Side-chain changes in a minibinder against a DUF4214 domain-containing protein

The target, a DUF4214 domain-containing protein from Myxococcia, has the sequence MTRLLLLCALAAACTTTYDYDPTSVGDAEGGDRAPRSKSSSQFLRGVYADLLGRTPQTYDFTLQVNGVTQFTLPLDEQAQLVTVLDGIGDPLPMRNLLVNGLLHSTEVAIPDKASVADPAAYVRKQFTGLLGRDPNVYELQAFTDAWARDPAVNPRTVIRAIVASREYQSQ

The starting binder, 83 residues long, has the sequence MKKKKKKISPEDLLGFFGDLFMFVKSMDPDSDEDQEFKQELYEFFENIVEKIEDELSPEQKKIVKLMRDEMRKIIEKDEKEKD

Modelled complex:
Amino acid sequence: MTRLLLLCALAAACTTTYDYDPTSVGDAEGGDRAPRSKSSSQFLRGVYADLLGRTPQTYDFTLQVNGVTQFTLPLDEQAQLVTVLDGIGDPLPMRNLLVNGLLHSTEVAIPDKASVADPAAYVRKQFTGLLGRDPNVYELQAFTDAWARDPAVNPRTVIRAIVASREYQSQ
Amino acid sequence: MKKKKKKISPEDLLGFFGDLFMFVKSMDPDSDEDQEFKQELYEFFENIVEKIEDELSPEQKKIVKLMRDEMRKIIEKDEKEKD
Repeated sequence: MTRLLLLCALAAACTTTYDYDPTSVGDAEGGDRAPRSKSSSQFLRGVYADLLGRTPQTYDFTLQVNGVTQFTLPLDEQAQLVTVLDGIGDPLPMRNLLVNGLLHSTEVAIPDKASVADPAAYVRKQFTGLLGRDPNVYELQAFTDAWARDPAVNPRTVIRAIVASREYQSQ
Repeated sequence: MKKKKKKISPEDLLGFFGDLFMFVKSMDPDSDEDQEFKQELYEFFENIVEKIEDELSPEQKKIVKLMRDEMRKIIEKDEKEKD
């Protein structure tokens, strides 16, 4: 609870930069409401590109028991995951579950916390990679202080916090 | 026709269960964070299965049972090896 609330507060601090929201510049009809969340399709393609370096693909899922194939299911990552994101529960918790699953997959190289010599540099890298900007002084301080104080704050939690932010989730 | 939340077909859900299985299988057995998340994924899987089991064909129920059994084995083995 407390650690999740700290990460949510960091994400909220990121949203203060939405004053540069393109919808407030020259297109009142396109921005007649608050900045819109990415669609499930936009979000999925974004996190696959950002975290895995690829687009969603098709493949066969095969379940083996003791090396013996029990069944094979054709998977279409884009079609199936978009349908799940649109159809199961509240969108934000479902998006967070998917992101956490991807961050634990073998396709994503996430360093151990102890191997990161410069947490501030790591945080800057994730901000530029995910949001296309540097963290401001308050964002950087908040992440580096949490990194120093809280053993549960690590490379994955940094990425999760940024991806969960309103800024990342918005178009 | 009233606008309703679109229902997910059993086939799409089985594909999603495959994704959940791969997440559980790929996680670090020595990580407490990964152990906790594996349990979270398993409980999420069971919650969905419970809600849709009446819509599954006998073949689909067999597939779900195999996934459940293998997920349990992975999670239980990882807890024993951690100790």

The site spans target helices and strands. On the helices, binder F16 meets target L81 and V84, while binder F23, F37, L41 and F44 cover a patch running from target M94 to H104. On the strands, the binder's first and third helices rest against target Y59, F61, L63 and F71. All structures and binding outcomes here are computed, not measured. Each mutant is built on and compared with the best design so far, called the reference.

Mutant 1. Were the binder to take on E11D+E33W, the predicted result would be a large loss of binding. In the reference, binder E11 only grazes target Q80, but E33 on helix 2 lies against H104, hydrogen-bonds to N154 and forms a salt bridge with R160. Tryptophan cannot supply that charge, which may explain the loss. The mutant has no reliable modelled placement, so its new contacts are unknown.

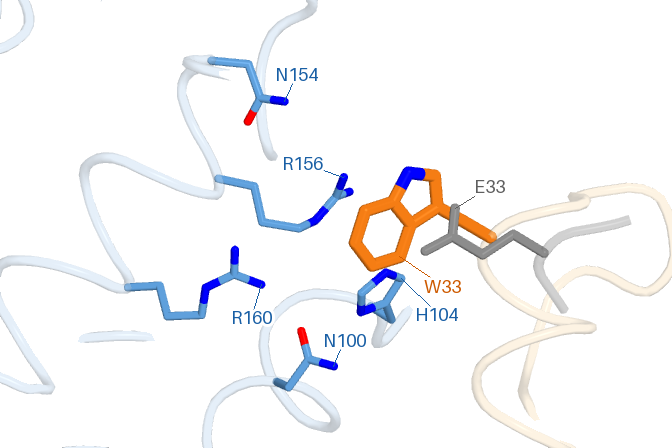
Binder change E33W near target H104, N154 and R160, with the old side chain gray, the new one orange and target residues blue. Dashes in these pictures mark polar contacts in a single prediction; a bond that most other predictions lack is treated as absent in the text.

Mutant 2. Set against the reference, F16W+F44Y is predicted to bind far more weakly. Binder F16 on helix 1 covers target L81 and V84, and F44 on helix 2 covers I88, M94 and L97. Both changes add size and a polar group against nonpolar surface. Either could be responsible, and no dependable complex emerges to distinguish them.

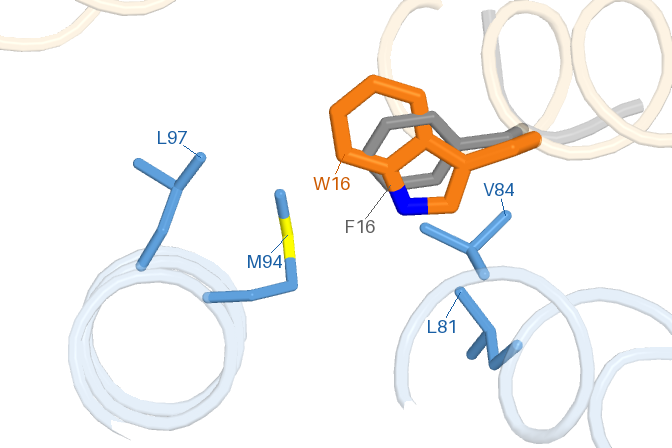
Binder change F16W near target L81, V84, M94 and L97.

Mutant 3. The computed verdict on F16L+F37Y+E70D is a large loss. The changes remove binder F16's ring, add a hydroxyl where F37 meets target L97, N100, G101 and H104, and shorten E70, which reaches from helix 3 to target L63 and V65. Several parts of the interface are altered at once, and the binder's position becomes uncertain.

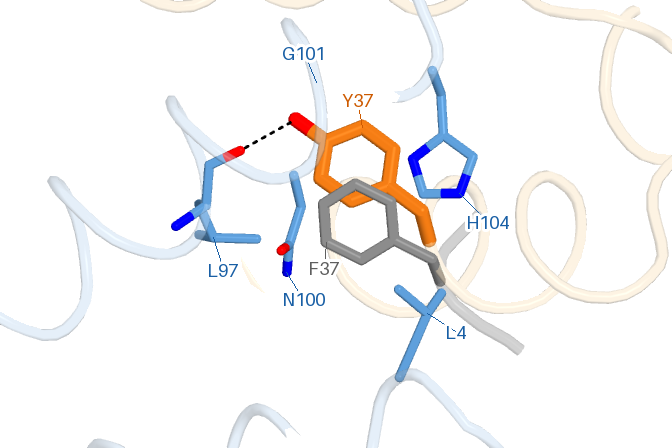
Binder change F37Y near target L97, N100, G101 and H104.

Mutant 4. With S26Y+I63Y, the binder would be expected to bind much less well. Binder S26, at the end of helix 1, skims target H104, S105 and T106, while I63 on helix 3 leans on target F71. There may be too little room for tyrosine at one or both positions, though the model offers no trustworthy arrangement to inspect.

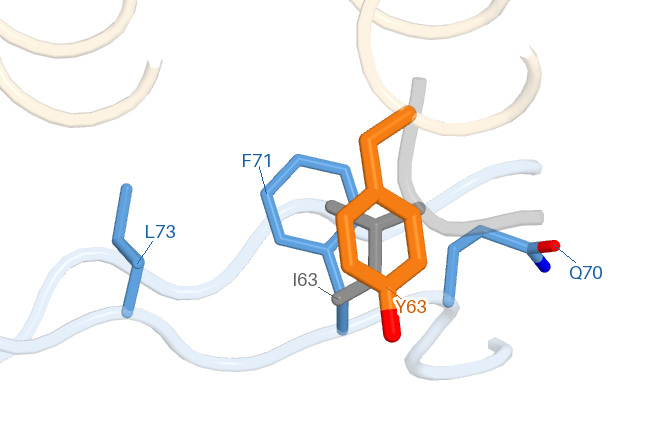
Binder change I63Y near target Q70, F71 and L73.

Mutant 5. F16W+S26Q+L66M compares very poorly with the reference in predicted binding. Binder positions 16 and 26 again grow, and a flexible methionine replaces the branched L66 beside target Q70 and F71. No convincing complex forms. F16W is shared with mutant 2, which casts suspicion on it without isolating its effect.

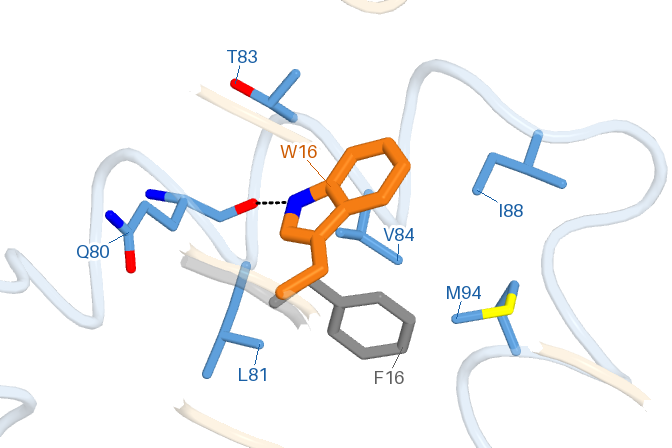
Binder change F16W near target L81, T83, V84 and I88.

Mutant 6. For F37V+L41F+K62E, the prediction is a large gain in binding. Binder positions 37 and 41 lie a turn apart on helix 2. The smaller V37 keeps target N100 and H104 but gives up L97 and G101, while F41 keeps the leucine's contact with L97 and adds G101. The ring has in effect moved along the helix, where it plausibly fits better over a glycine, which has no side chain to obstruct it. Binder position 62 makes no lasting target contact as lysine or glutamate.

The binder also shifts: its D12, D19 and M22 gain contacts with target T83, E77 and Y59, respectively, while its I8 leaves target I88 and its D34 loses a salt bridge to R156. The gain cannot be assigned to one change, and all three pass into the new reference.

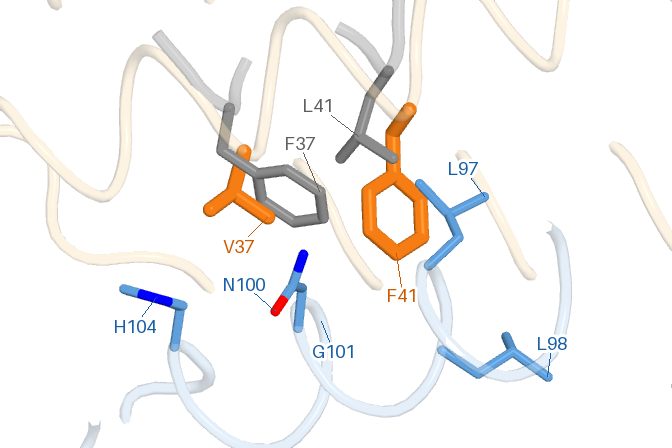
Binder changes F37V+L41F near target L97, N100, G101 and H104.

Mutant 7. Introducing F16Q+F21R would sharply weaken predicted binding. Binder F16 now touches target L81, V84 and M94, and F21 on the same helix meets F61 and L63. Polar and charged groups are costly to bury against such residues, a likely reason that the mutant finds no well-defined placement.

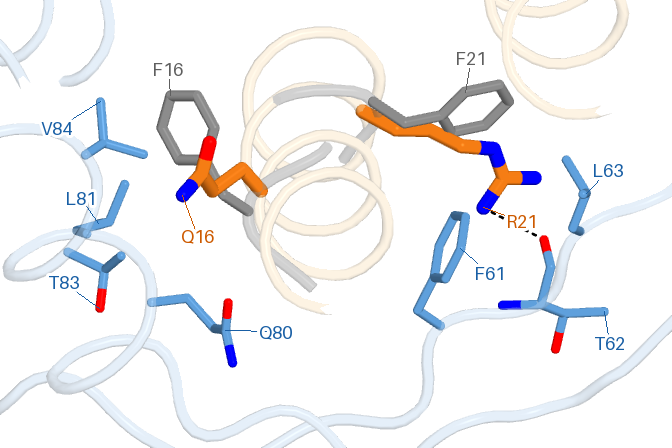
Binder changes F16Q+F21R near target F61, L63, L81 and V84.

Mutant 8. Beside the reference, D12Y+L66M is modelled as far inferior in binding. On helix 1, binder Y12 keeps the aspartate's contact with target T83, adds A79 and Q80, and hydrogen-bonds to the A79 backbone. Binder M66 touches target Q70 and F71, as leucine does. These contacts do not explain the loss, and they show that touching more of the target need not improve a design.

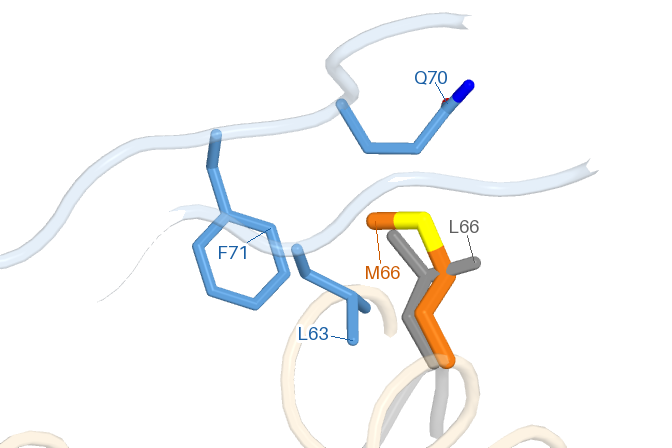
Binder change L66M near target L63, Q70 and F71.

Mutant 9. The binding forecast for F23A+E33D is a steep decline. Binder F23 on helix 1 covers target L98, G101 and L102, whereas alanine makes no lasting contact. The shorter D33 only brushes target H104, and binder D19 loses target E77. Uncovering the hydrophobic patch is a likely cause, although the two changes are not separated.

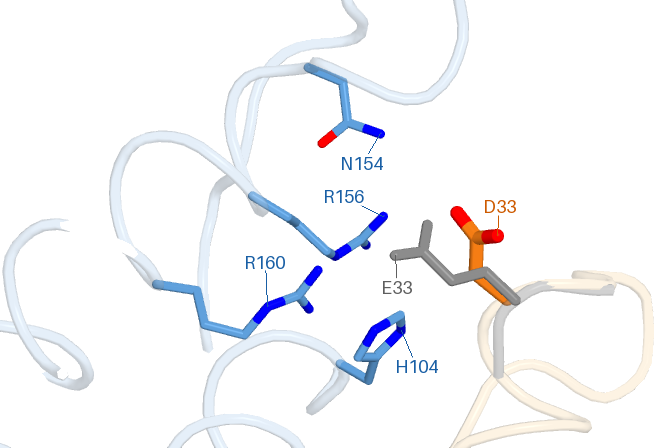
Binder change E33D near target H104, N154, R156 and R160.

Mutant 10. Were the binder given L20F+F21G+D34E, its predicted binding would fall greatly. Binder L20, scarcely in contact with target L97, becomes bulkier. Glycine removes the ring facing target F61 and L63 and may loosen helix 1, while lengthening binder D34 could disturb its hydrogen bond to target H104. The modelled complex is too uncertain to choose among these explanations.

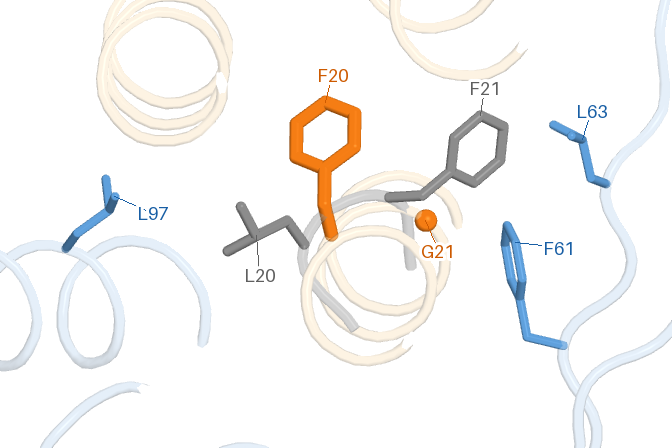
Binder changes L20F+F21G near target F61, L63 and L97.

Mutant 11. I8N+G15S+F44I is predicted to bind much worse than the reference. Binder I8, in the loop before helix 1, rests on target G87 and becomes polar. Binder G15 gains a side chain close to target L75 and Q80, and position 44 loses its ring over target M94 and L97. Any of these could spoil the fit, and no reliable placement results.

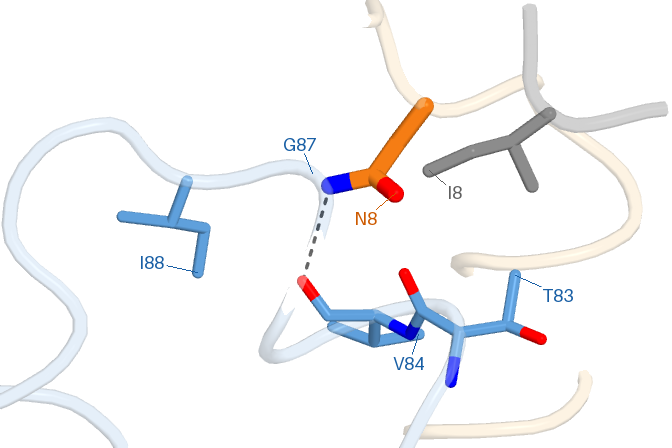
Binder change I8N near target T83, V84, G87 and I88.

Mutant 12. The computed outcome for I8V+M27I is a gain in binding. Binder V8 keeps target G87 and also touches T83. In the loop after helix 1, binder I27 retains the methionine's contact with target H104. Its neighbor D28 now meets target T106, while binder D34 loses its packing against H104 but keeps the hydrogen bond. Compact, branched, nonpolar side chains may seat these loops better, though their separate effects are unknown. Both changes enter the reference.

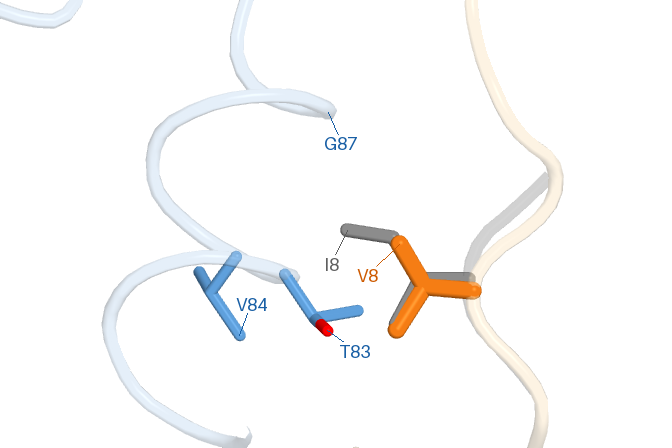
Binder change I8V near target T83, V84 and G87.

Mutant 13. Adopting Q35I+F41Y+Y42A would bring a large predicted loss of binding. Binder F41 now covers target L97, L98 and G101. Tyrosine gains a hydrogen bond to the L97 backbone but loses L98. The binder shifts, its F23 leaving target G101 and its D19 leaving E77, so the hydroxyl may cost more in fit than it returns. Binder positions 35 and 42 have no lasting target contact before or after, but could affect the binder's own fold.

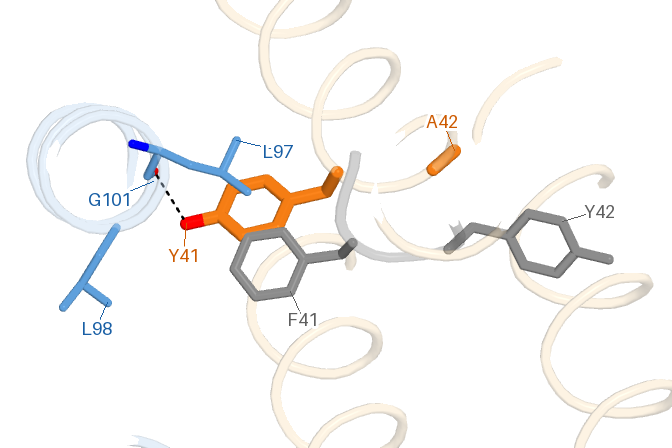
Binder changes F41Y+Y42A near target L97, L98 and G101.

Mutant 14. Against the reference, M22F+E43W+K73A shows far poorer computed binding. Binder M22 on helix 1 fits against target Y59 and F61, whereas the stiffer phenylalanine only grazes Y59 and E107. Binder W43 finds new contacts with target L7 and L10, and A73 loses the lysine's faint touch on target V65. Hydrogen bonds from binder S26 to the target T106 backbone and from binder E40 to target N100 disappear, as does binder D19's contact with E77. The new contacts apparently fail to offset these losses.

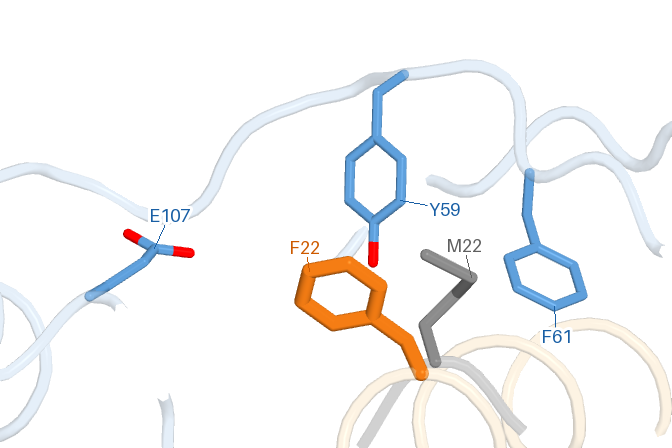
Binder change M22F near target Y59, F61 and E107.

Mutant 15. The prediction for D19E+F41R is a large drop in binding. Binder D19 hydrogen-bonds to target Y59 and lies against E77, so a longer acid may misalign that bond or approach the like charge too closely. Arginine at binder position 41 brings a charge to the nonpolar patch at target L97, L98 and G101. Both explanations are tentative, since the mutant settles into no dependable complex.

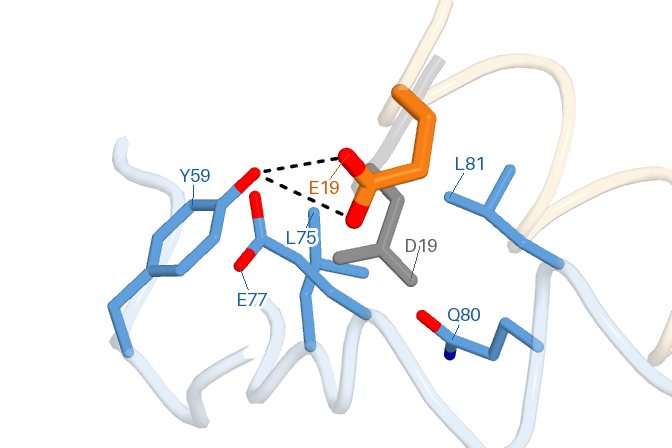
Binder change D19E near target Y59, E77 and L81.

The best design overall is mutant 12, which carries I8V+M27I+F37V+L41F+K62E. It has a confidently modelled interface and is predicted to bind far better than the starting binder. Its sequence is MKKKKKKVSPEDLLGFFGDLFMFVKSIDPDSDEDQEVKQEFYEFFENIVEKIEDELSPEQKEIVKLMRDEMRKIIEKDEKEKD

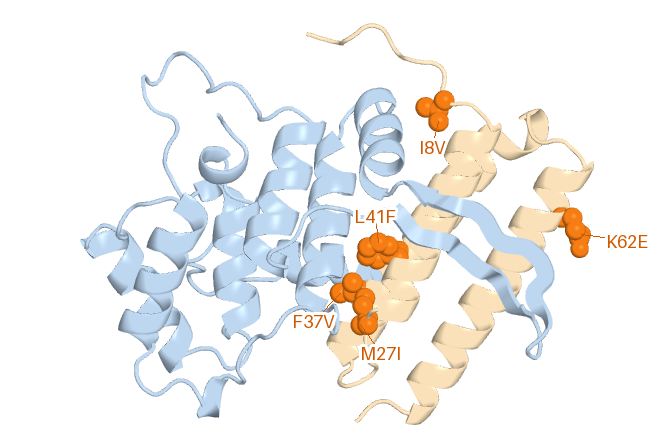
The final complex, with the target pale blue, the binder pale orange and side chains that differ from the start shown as orange spheres.

The predictions favor a binder that covers this target's nonpolar patches with phenylalanine: F16 over target L81, V84 and M94, F21 over F61 and L63, F23 over L98, G101 and L102, F41 over L97, L98 and G101, and F44 over M94 and L97. Around these rings they favor compact nonpolar residues at binder positions 8, 27 and 37, a flexible M22 against target Y59 and F61, and aliphatic I63, L66 and M67 along the target strands. Polar contacts complete the interface, with binder D19, S26, D34 and E40 hydrogen-bonding to target Y59, T106, H104 and N100, respectively.

The predictions disfavor shrinking or enlarging those phenylalanines, placing hydroxyls or charges on the patches they cover, and adding bulky rings at the rim. Because every mutant combines changes, these preferences are inferred from groups of changes and remain unproven for any single position.